Nanobody variants against a Microbacterium ABC transporter protein

Let us begin with the surface the nanobody covers: a leucine-rich patch of helix and loop, bordered by arginines and a few acidic residues. It belongs to our target, a putative ABC transport system ATP-binding protein from Microbacterium. The structures and binding changes here are a computer model's predictions, not laboratory observations.

Target sequence: MTTSLITARGITRAYRSPAGAQTVVLDDVDLEIEAGSFTCLTGPSGSGKSTLLHCLSGLDRPDRGRVRFDGVDLGELDDRRASRLRRERMGFVFQHADFLDELSVGENVLLPVLARRGAAARGTRRWVDALFERLGVGHVRDSRPAALSGGERQRAGICRALVNRPDVVFADEPTGALHRDAADAVVELFAELHRGGTTVVLVTHDPVVAERAGTRHHLLDGRLDAVR

Starting nanobody: AVQLQASGGGFVQPGGSLRLSCAASGFTFSIYLMGWFRQAPGKEREFVSAISETGGSLYYADSVKGRFTISRDNSKNTVYLQMNSLRAEDTATYYCAAIRVVWSSSPDERVYWGQGTQVTVSS

Folding the sequences together gives this model.
Amino acid sequence: MTTSLITARGITRAYRSPAGAQTVVLDDVDLEIEAGSFTCLTGPSGSGKSTLLHCLSGLDRPDRGRVRFDGVDLGELDDRRASRLRRERMGFVFQHADFLDELSVGENVLLPVLARRGAAARGTRRWVDALFERLGVGHVRDSRPAALSGGERQRAGICRALVNRPDVVFADEPTGALHRDAADAVVELFAELHRGGTTVVLVTHDPVVAERAGTRHHLLDGRLDAVR
Amino acid sequence: AVQLQASGGGFVQPGGSLRLSCAASGFTFSIYLMGWFRQAPGKEREFVSAISETGGSLYYADSVKGRFTISRDNSKNTVYLQMNSLRAEDTATYYCAAIRVVWSSSPDERVYWGQGTQVTVSS
């Protein structure tokens, strides 16, 4: 018996341009993400992949339809509850690491720990130290983000996404700015997370990366391909 | 419009104390981690302290640990920095920032910066 962690039904999203024209980015999209799965969203640039990922995680509110996360309708949460859900249950990895240049790498990775309530945060020190070691960023812990290679920045970003032990990791083009060898290492890290039971939802235009997923969905003109 | 108004800076002798405050408006204060940063002349801006949305978790740079205390009052949308045992090397412009730890759909909404307040520590 498989249980969906995320269900999206009838997701529609449009943006109004400065010229007043409305562009439909998602058009009646249905999607289920099973707990423990490795799902990849593919499609050409501008197909709505990132918008769909943002709707699935509650970072963007669809114009129509609903998204449920573990039975909870994301559209019914106020800002405080939505922020807590994302902080406690979700991890995020972006194409360009979004570090604060004023913080060391170690400080950047620990920001989500600071955002948790105190008792839970106290229990995580050993886990955090293991993440730095496992993900190969211990040697740059005291460095500024600007001193890191692209691969090191992405591994540190994955470490940050994992510090609160999320149920799901969302990754938006996580290898798109990386050279081949670094990209392969990052994809292997996502495969290791999946084998460890973490749900992974990944957006990419790279078919080599997409082949690592157990489930693939192709997005074209705001619609999911029903036969892929 | 988002505003972060820092105040409480001034001149103080070494060993003295100051309390900075930063009043916020134009966003939902209670879902942001609040931080203090500082920039001395000729140096890069550096992290000083941060406090979680609820005040349950506190973080300090090693250079200020034990001397500075961060706090917040969500009913007043205000974050504070109590600075004790001040040293000459604490002289800087101090900035508050609102940091959304879980990323938003816009990179520009992830961090809001306040205007700085000058702290000068000299004999």

Numbering runs sequentially along each chain, rather than by an antibody scheme. Each round mutates the best design so far, the parent, and is compared with it.

1. We start in CDR3 with Val101Ile, at a valine that rests against the target's Leu111, Pro112 and Ala115. The variant ranks worse, so valine stays. The model cannot place this variant reliably, so we can only suspect that the site lacks room for an extra carbon.

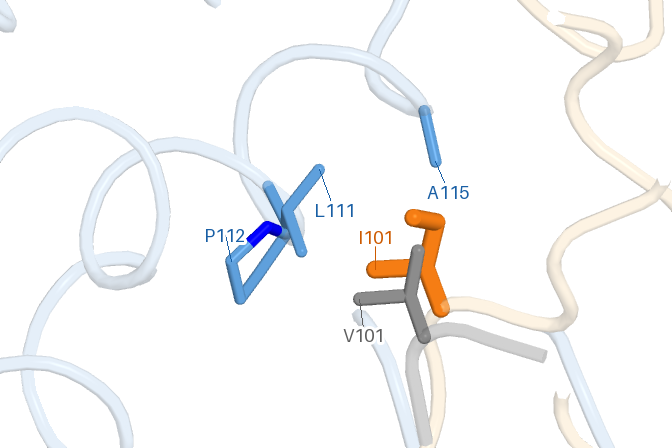
Val101Ile, with the old side chain in gray, the new one in orange, and target Leu111, Pro112 and Ala115 in blue. In every panel, a dashed line is a polar contact in that particular model; the text goes by what most predictions agree on, which may be fewer bonds.

2. Now take Met34Leu, Gly56Asp and Val111Ile together. Met34 in CDR1 and Gly56 in CDR2 have no lasting target contact, while Val111 in CDR3 grazes target Leu100. The combination ranks far better and becomes the parent. Asp56 meets target Gly118, Ile111 lies against target Glu102, and Leu34 stays out of the interface. New backbone hydrogen bonds also join binder Ser30 and Arg45 to target Arg87 and Arg144, respectively. The nanobody may sit better overall, but we cannot credit any one mutation.

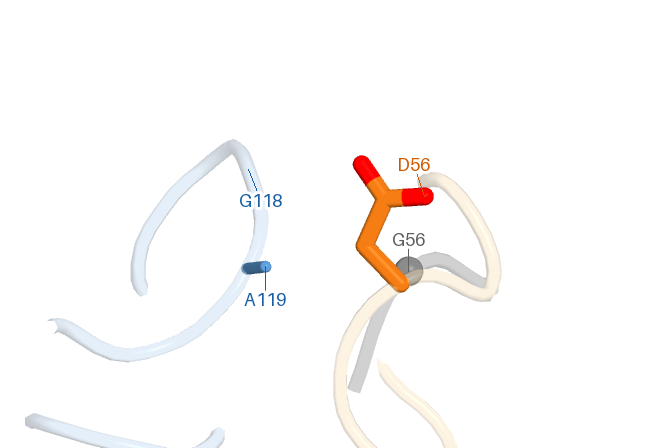
Gly56Asp beside target Gly118 and Ala119, with the old binder laid onto the new pose.

3. Val102Pro changes a CDR3 valine that touches target Ser83 and Arg87. The calculation strongly disfavors it, and we keep the parent. Proline contacts target Arg160 instead, while binder Val101 loses target Ala115 and binder Asp56 loses target Gly118. Proline restricts the backbone, and in this parent it may steer the loop into a poorer position.

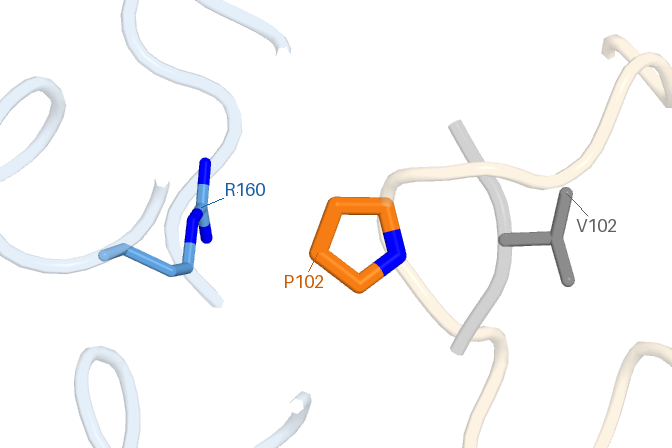
Val102Pro near target Arg160, with the old binder laid onto the new pose.

4. In CDR2, Tyr59Asp replaces a tyrosine that hydrogen-bonds to target Glu107 and leans on both that residue and Leu114. This is predicted to be highly deleterious and is dropped. Aspartate keeps the Leu114 contact and forms a salt bridge with target Arg125, but the binder shifts. Trading a ring and a hydrogen-bond donor for a negative charge near Glu107 probably costs more than the bridge returns.

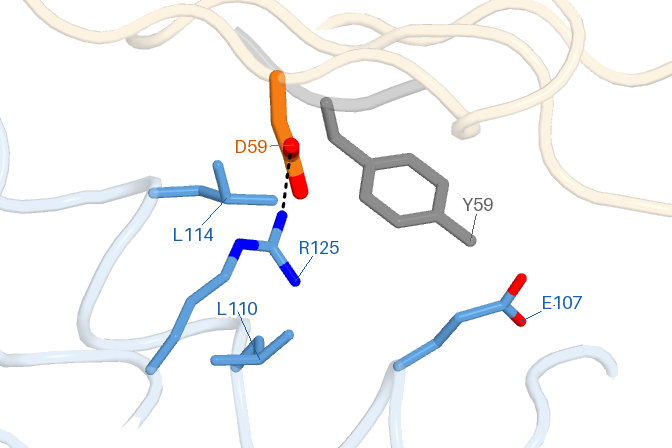
Tyr59Asp among target Glu107, Leu110, Leu114 and Arg125.

5. Nearby, Ser57Phe enlarges a serine that sits against target Leu114. The mutation is predicted to be neutral, so serine remains. The ring spreads across target Leu110, Val113, Leu114, Ala120, Thr124 and Arg125. More contacts need not mean a better design: here the packing may merely offset the loss of the hydroxyl.

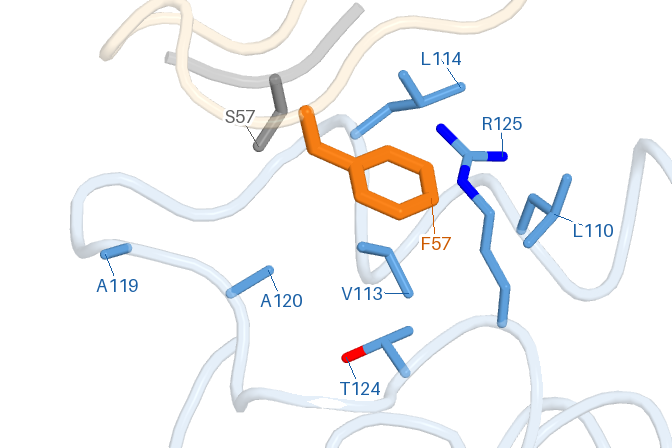
Ser57Phe with target Leu110, Val113, Leu114, Ala120, Thr124 and Arg125.

6. Ser57Ala trims that same serine beside target Leu114. It underperforms in silico and is set aside. Alanine still touches Leu114, but binder Asp56 loses target Gly118, and binder Trp103 exchanges target Leu59 for Arg160. Perhaps the hydroxyl helps position CDR2, and alanine, unlike phenylalanine, offers nothing in compensation.

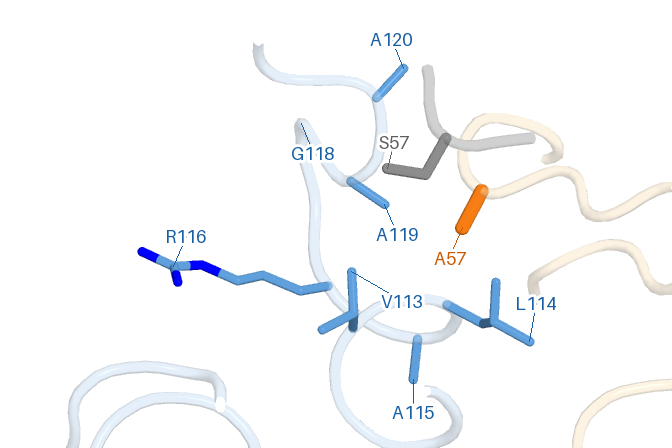
Ser57Ala alongside target Val113 to Arg116 and Gly118 to Ala120.

7. Staying in CDR2, Ser52Asn lengthens a serine that only brushes target Leu114 and Arg116. This variant is expected to be a stronger binder, and we carry it forward. Asparagine hydrogen-bonds to the backbone of Arg116, and binder Ser57 gains a hydrogen bond to that of Leu114. Binder Trp103 also picks up target Phe92 and Arg160 while leaving Leu59. The amide seems to reach a backbone group that serine cannot.

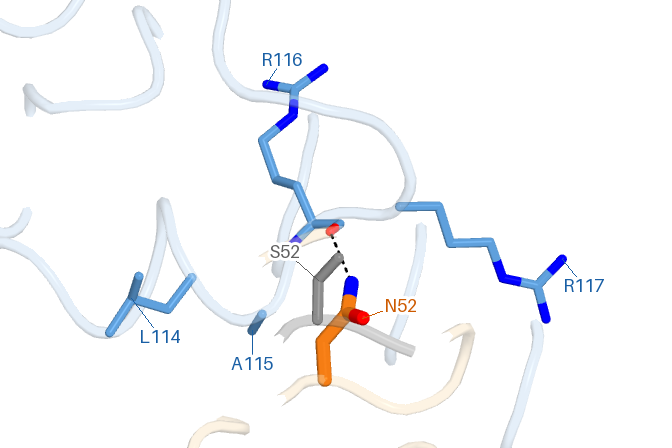
Ser52Asn facing target Leu114, Ala115, Arg116 and Arg117.

8. Asn52Asp swaps that amide, bonded to the backbone of target Arg116, for a similarly sized carboxylate. The result ranks far worse, and asparagine stays. Aspartate loses the bond and only skims target Arg87, while binder Asp56 loses a hydrogen bond to the backbone of target Gly118. The site probably needs a donor, which aspartate lacks, and a further negative charge may unsettle the already acidic CDR2.

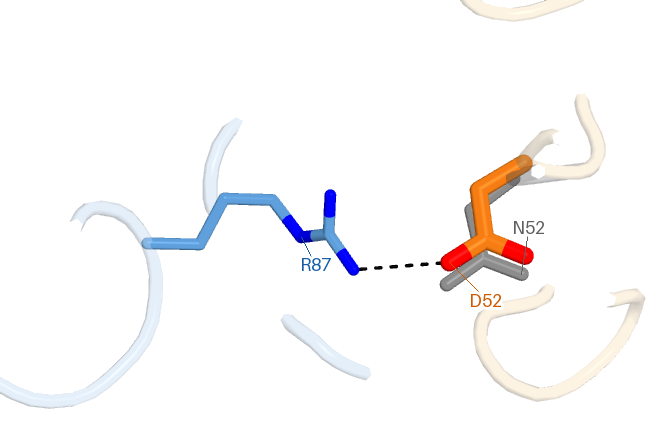
Asn52Asp and target Arg87, with the old binder laid onto the new pose.

9. Back in CDR3, Ser105Ala alters a serine that hydrogen-bonds to the backbone of target Leu59. The two designs rank about equally, so the parent stands. Alanine makes no persistent target contact, though binder Val102 gains one with target Arg86. The serine's bond appears dispensable, perhaps because water serves about as well as a partner.

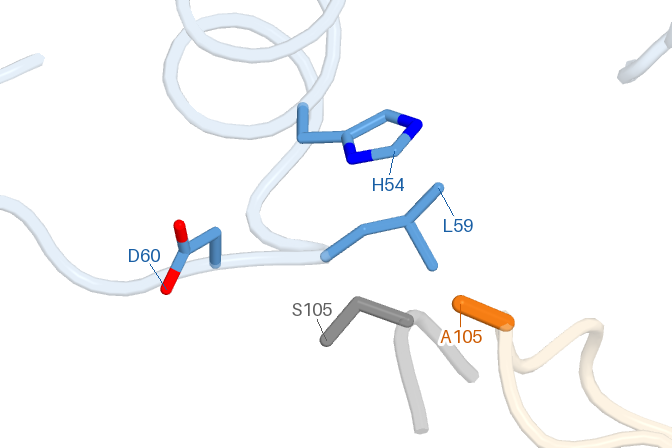
Ser105Ala near target His54, Leu59 and Asp60.

10. With Asn52Ala, a methyl replaces the side chain that bonds to the backbone of target Arg116. We expect a weaker binder from the calculation, and retain asparagine. Alanine makes only glancing contact with target Leu114. Since no charge is introduced, this supports the idea that the amide's hydrogen bond itself matters.

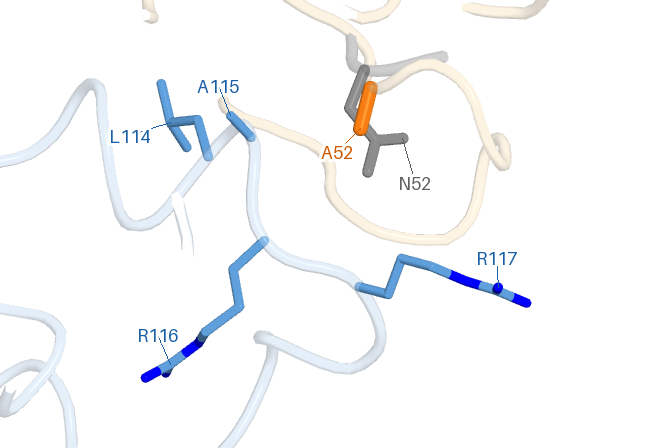
Asn52Ala facing target Leu114, Ala115, Arg116 and Arg117.

11. Asp56Ser changes the aspartate that lies against target Gly118 and hydrogen-bonds to its backbone. The calculation shows no real preference, and aspartate remains. Serine sits loosely by target Arg116, Arg117 and Gly118, and binder Ser57 loses its bond to target Leu114. Neither these bonds nor the charge seems essential, which cautions us against crediting round 2 to aspartate alone.

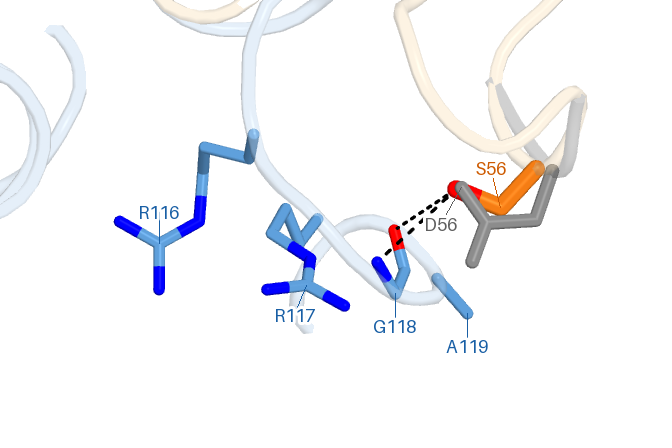
Asp56Ser beside target Arg116, Arg117, Gly118 and Ala119.

12. We come to Val102Pro in the current parent, where the valine contacts target Ser83. The variant outperforms the parent in silico and takes its place. Proline settles against target Leu111 and Pro112, and binder Val101 moves off Leu111 and gains target Arg87. Binder Trp103 trades target Phe94 for Gly91, and its backbone hydrogen-bonds to target Arg86. Recall that this mutation was strongly disfavored in round 3. The two parents differ only by Ser52Asn, so anchoring CDR2 may let a stiffer CDR3 find the hydrophobic patch.

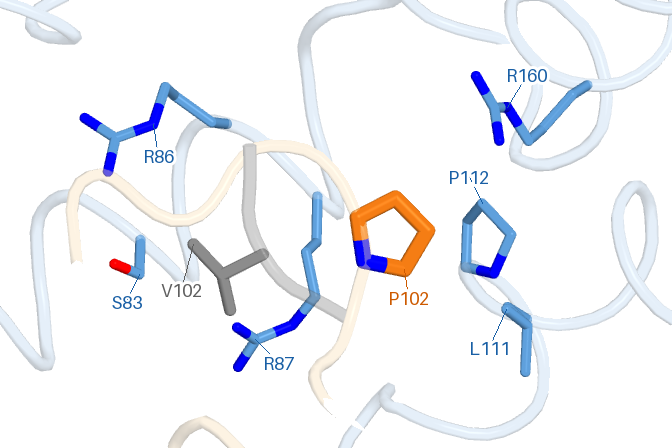
Val102Pro among target Ser83, Arg86, Arg87, Leu111, Pro112 and Arg160.

13. Consider Leu33Met, Asp56Gly and Pro102Tyr together. On the target, the leucine touches Leu114 and Ala115, the aspartate bonds to Gly118, and the proline covers Leu111 and Pro112. The set ranks far worse, and none is kept. Methionine retains only Leu114, glycine scarcely meets the target loop, and tyrosine lies on target Arg86 and Arg87. Binder Trp103 also loses target Gly91 and Ala161. Lost hydrophobic packing is a plausible cause, but we cannot divide the blame.

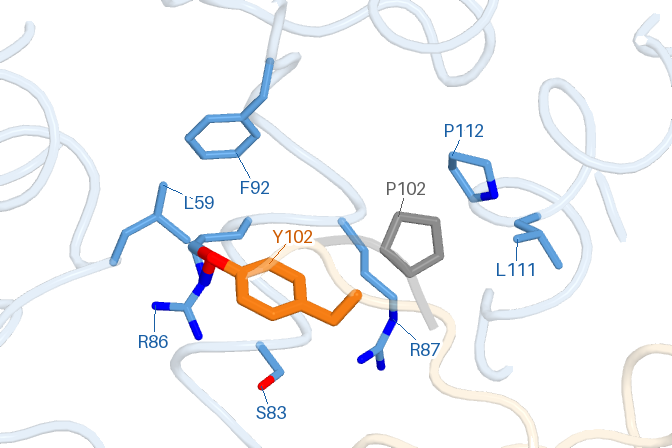
Pro102Tyr with target Leu59, Ser83, Arg86, Arg87, Phe92, Leu111 and Pro112.

14. Trp103Leu replaces a CDR3 tryptophan that contacts target Arg87, Gly91, Phe92, Pro112, Arg160 and Ala161, and whose backbone bonds to Arg86. The mutation is predicted to be deleterious, so tryptophan stays. Leucine lands instead on target Asp98, Phe99, Leu100 and Leu111, and binder Pro102 loses target Leu111 and Pro112. The broad indole likely fills a site that leucine cannot, holding its neighbor in place too.

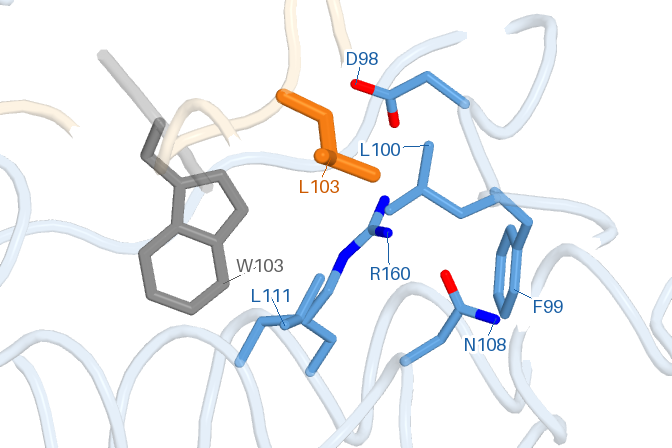
Trp103Leu with target Asp98, Phe99, Leu100, Asn108, Leu111 and Arg160, the old binder laid onto the new pose.

The best design overall comes from round 12 and carries Met34Leu, Ser52Asn, Gly56Asp, Val102Pro and Val111Ile. It ranks far better than the start, and its interface is predicted with confidence.

Final nanobody: AVQLQASGGGFVQPGGSLRLSCAASGFTFSIYLLGWFRQAPGKEREFVSAINETGDSLYYADSVKGRFTISRDNSKNTVYLQMNSLRAEDTATYYCAAIRVPWSSSPDERIYWGQGTQVTVSS

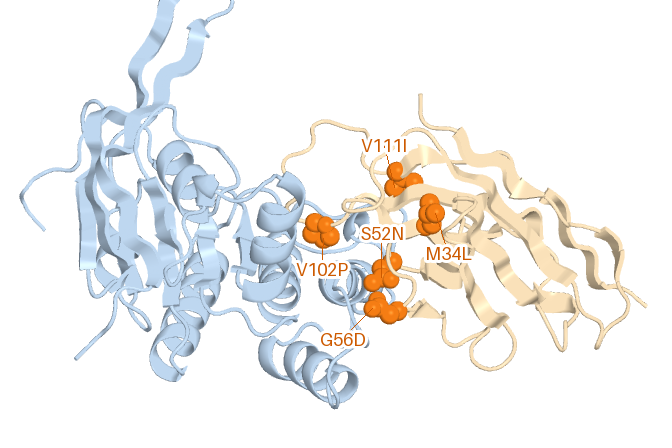
The whole final complex, with the target pale blue, the binder pale orange, and side chains that differ from the start as orange spheres.

So what does this target want? In the binder's CDR3, the predictions favor a closely fitted hydrophobic run: valine rather than isoleucine at 101, tryptophan at 103, and proline at 102, though proline is favored only with Asn52 present. In CDR2, they favor an amide at 52 that reaches the target's backbone, and tyrosine at 59 facing target Glu107. Binder position 57 accepts serine or phenylalanine, 56 aspartate or serine, and 105 serine or alanine. Leu34, Asp56 and Ile111 earn their place only as a group.

Around this core, the model shows salt bridges from binder Glu44, Glu53 and Arg110 to target Arg144, Arg80 and Asp98, respectively, although no round tests them. The predictions argue against aspartate at binder positions 52 and 59, despite the target's many arginines, against alanine at 52 or 57, and against shrinking Trp103 to leucine.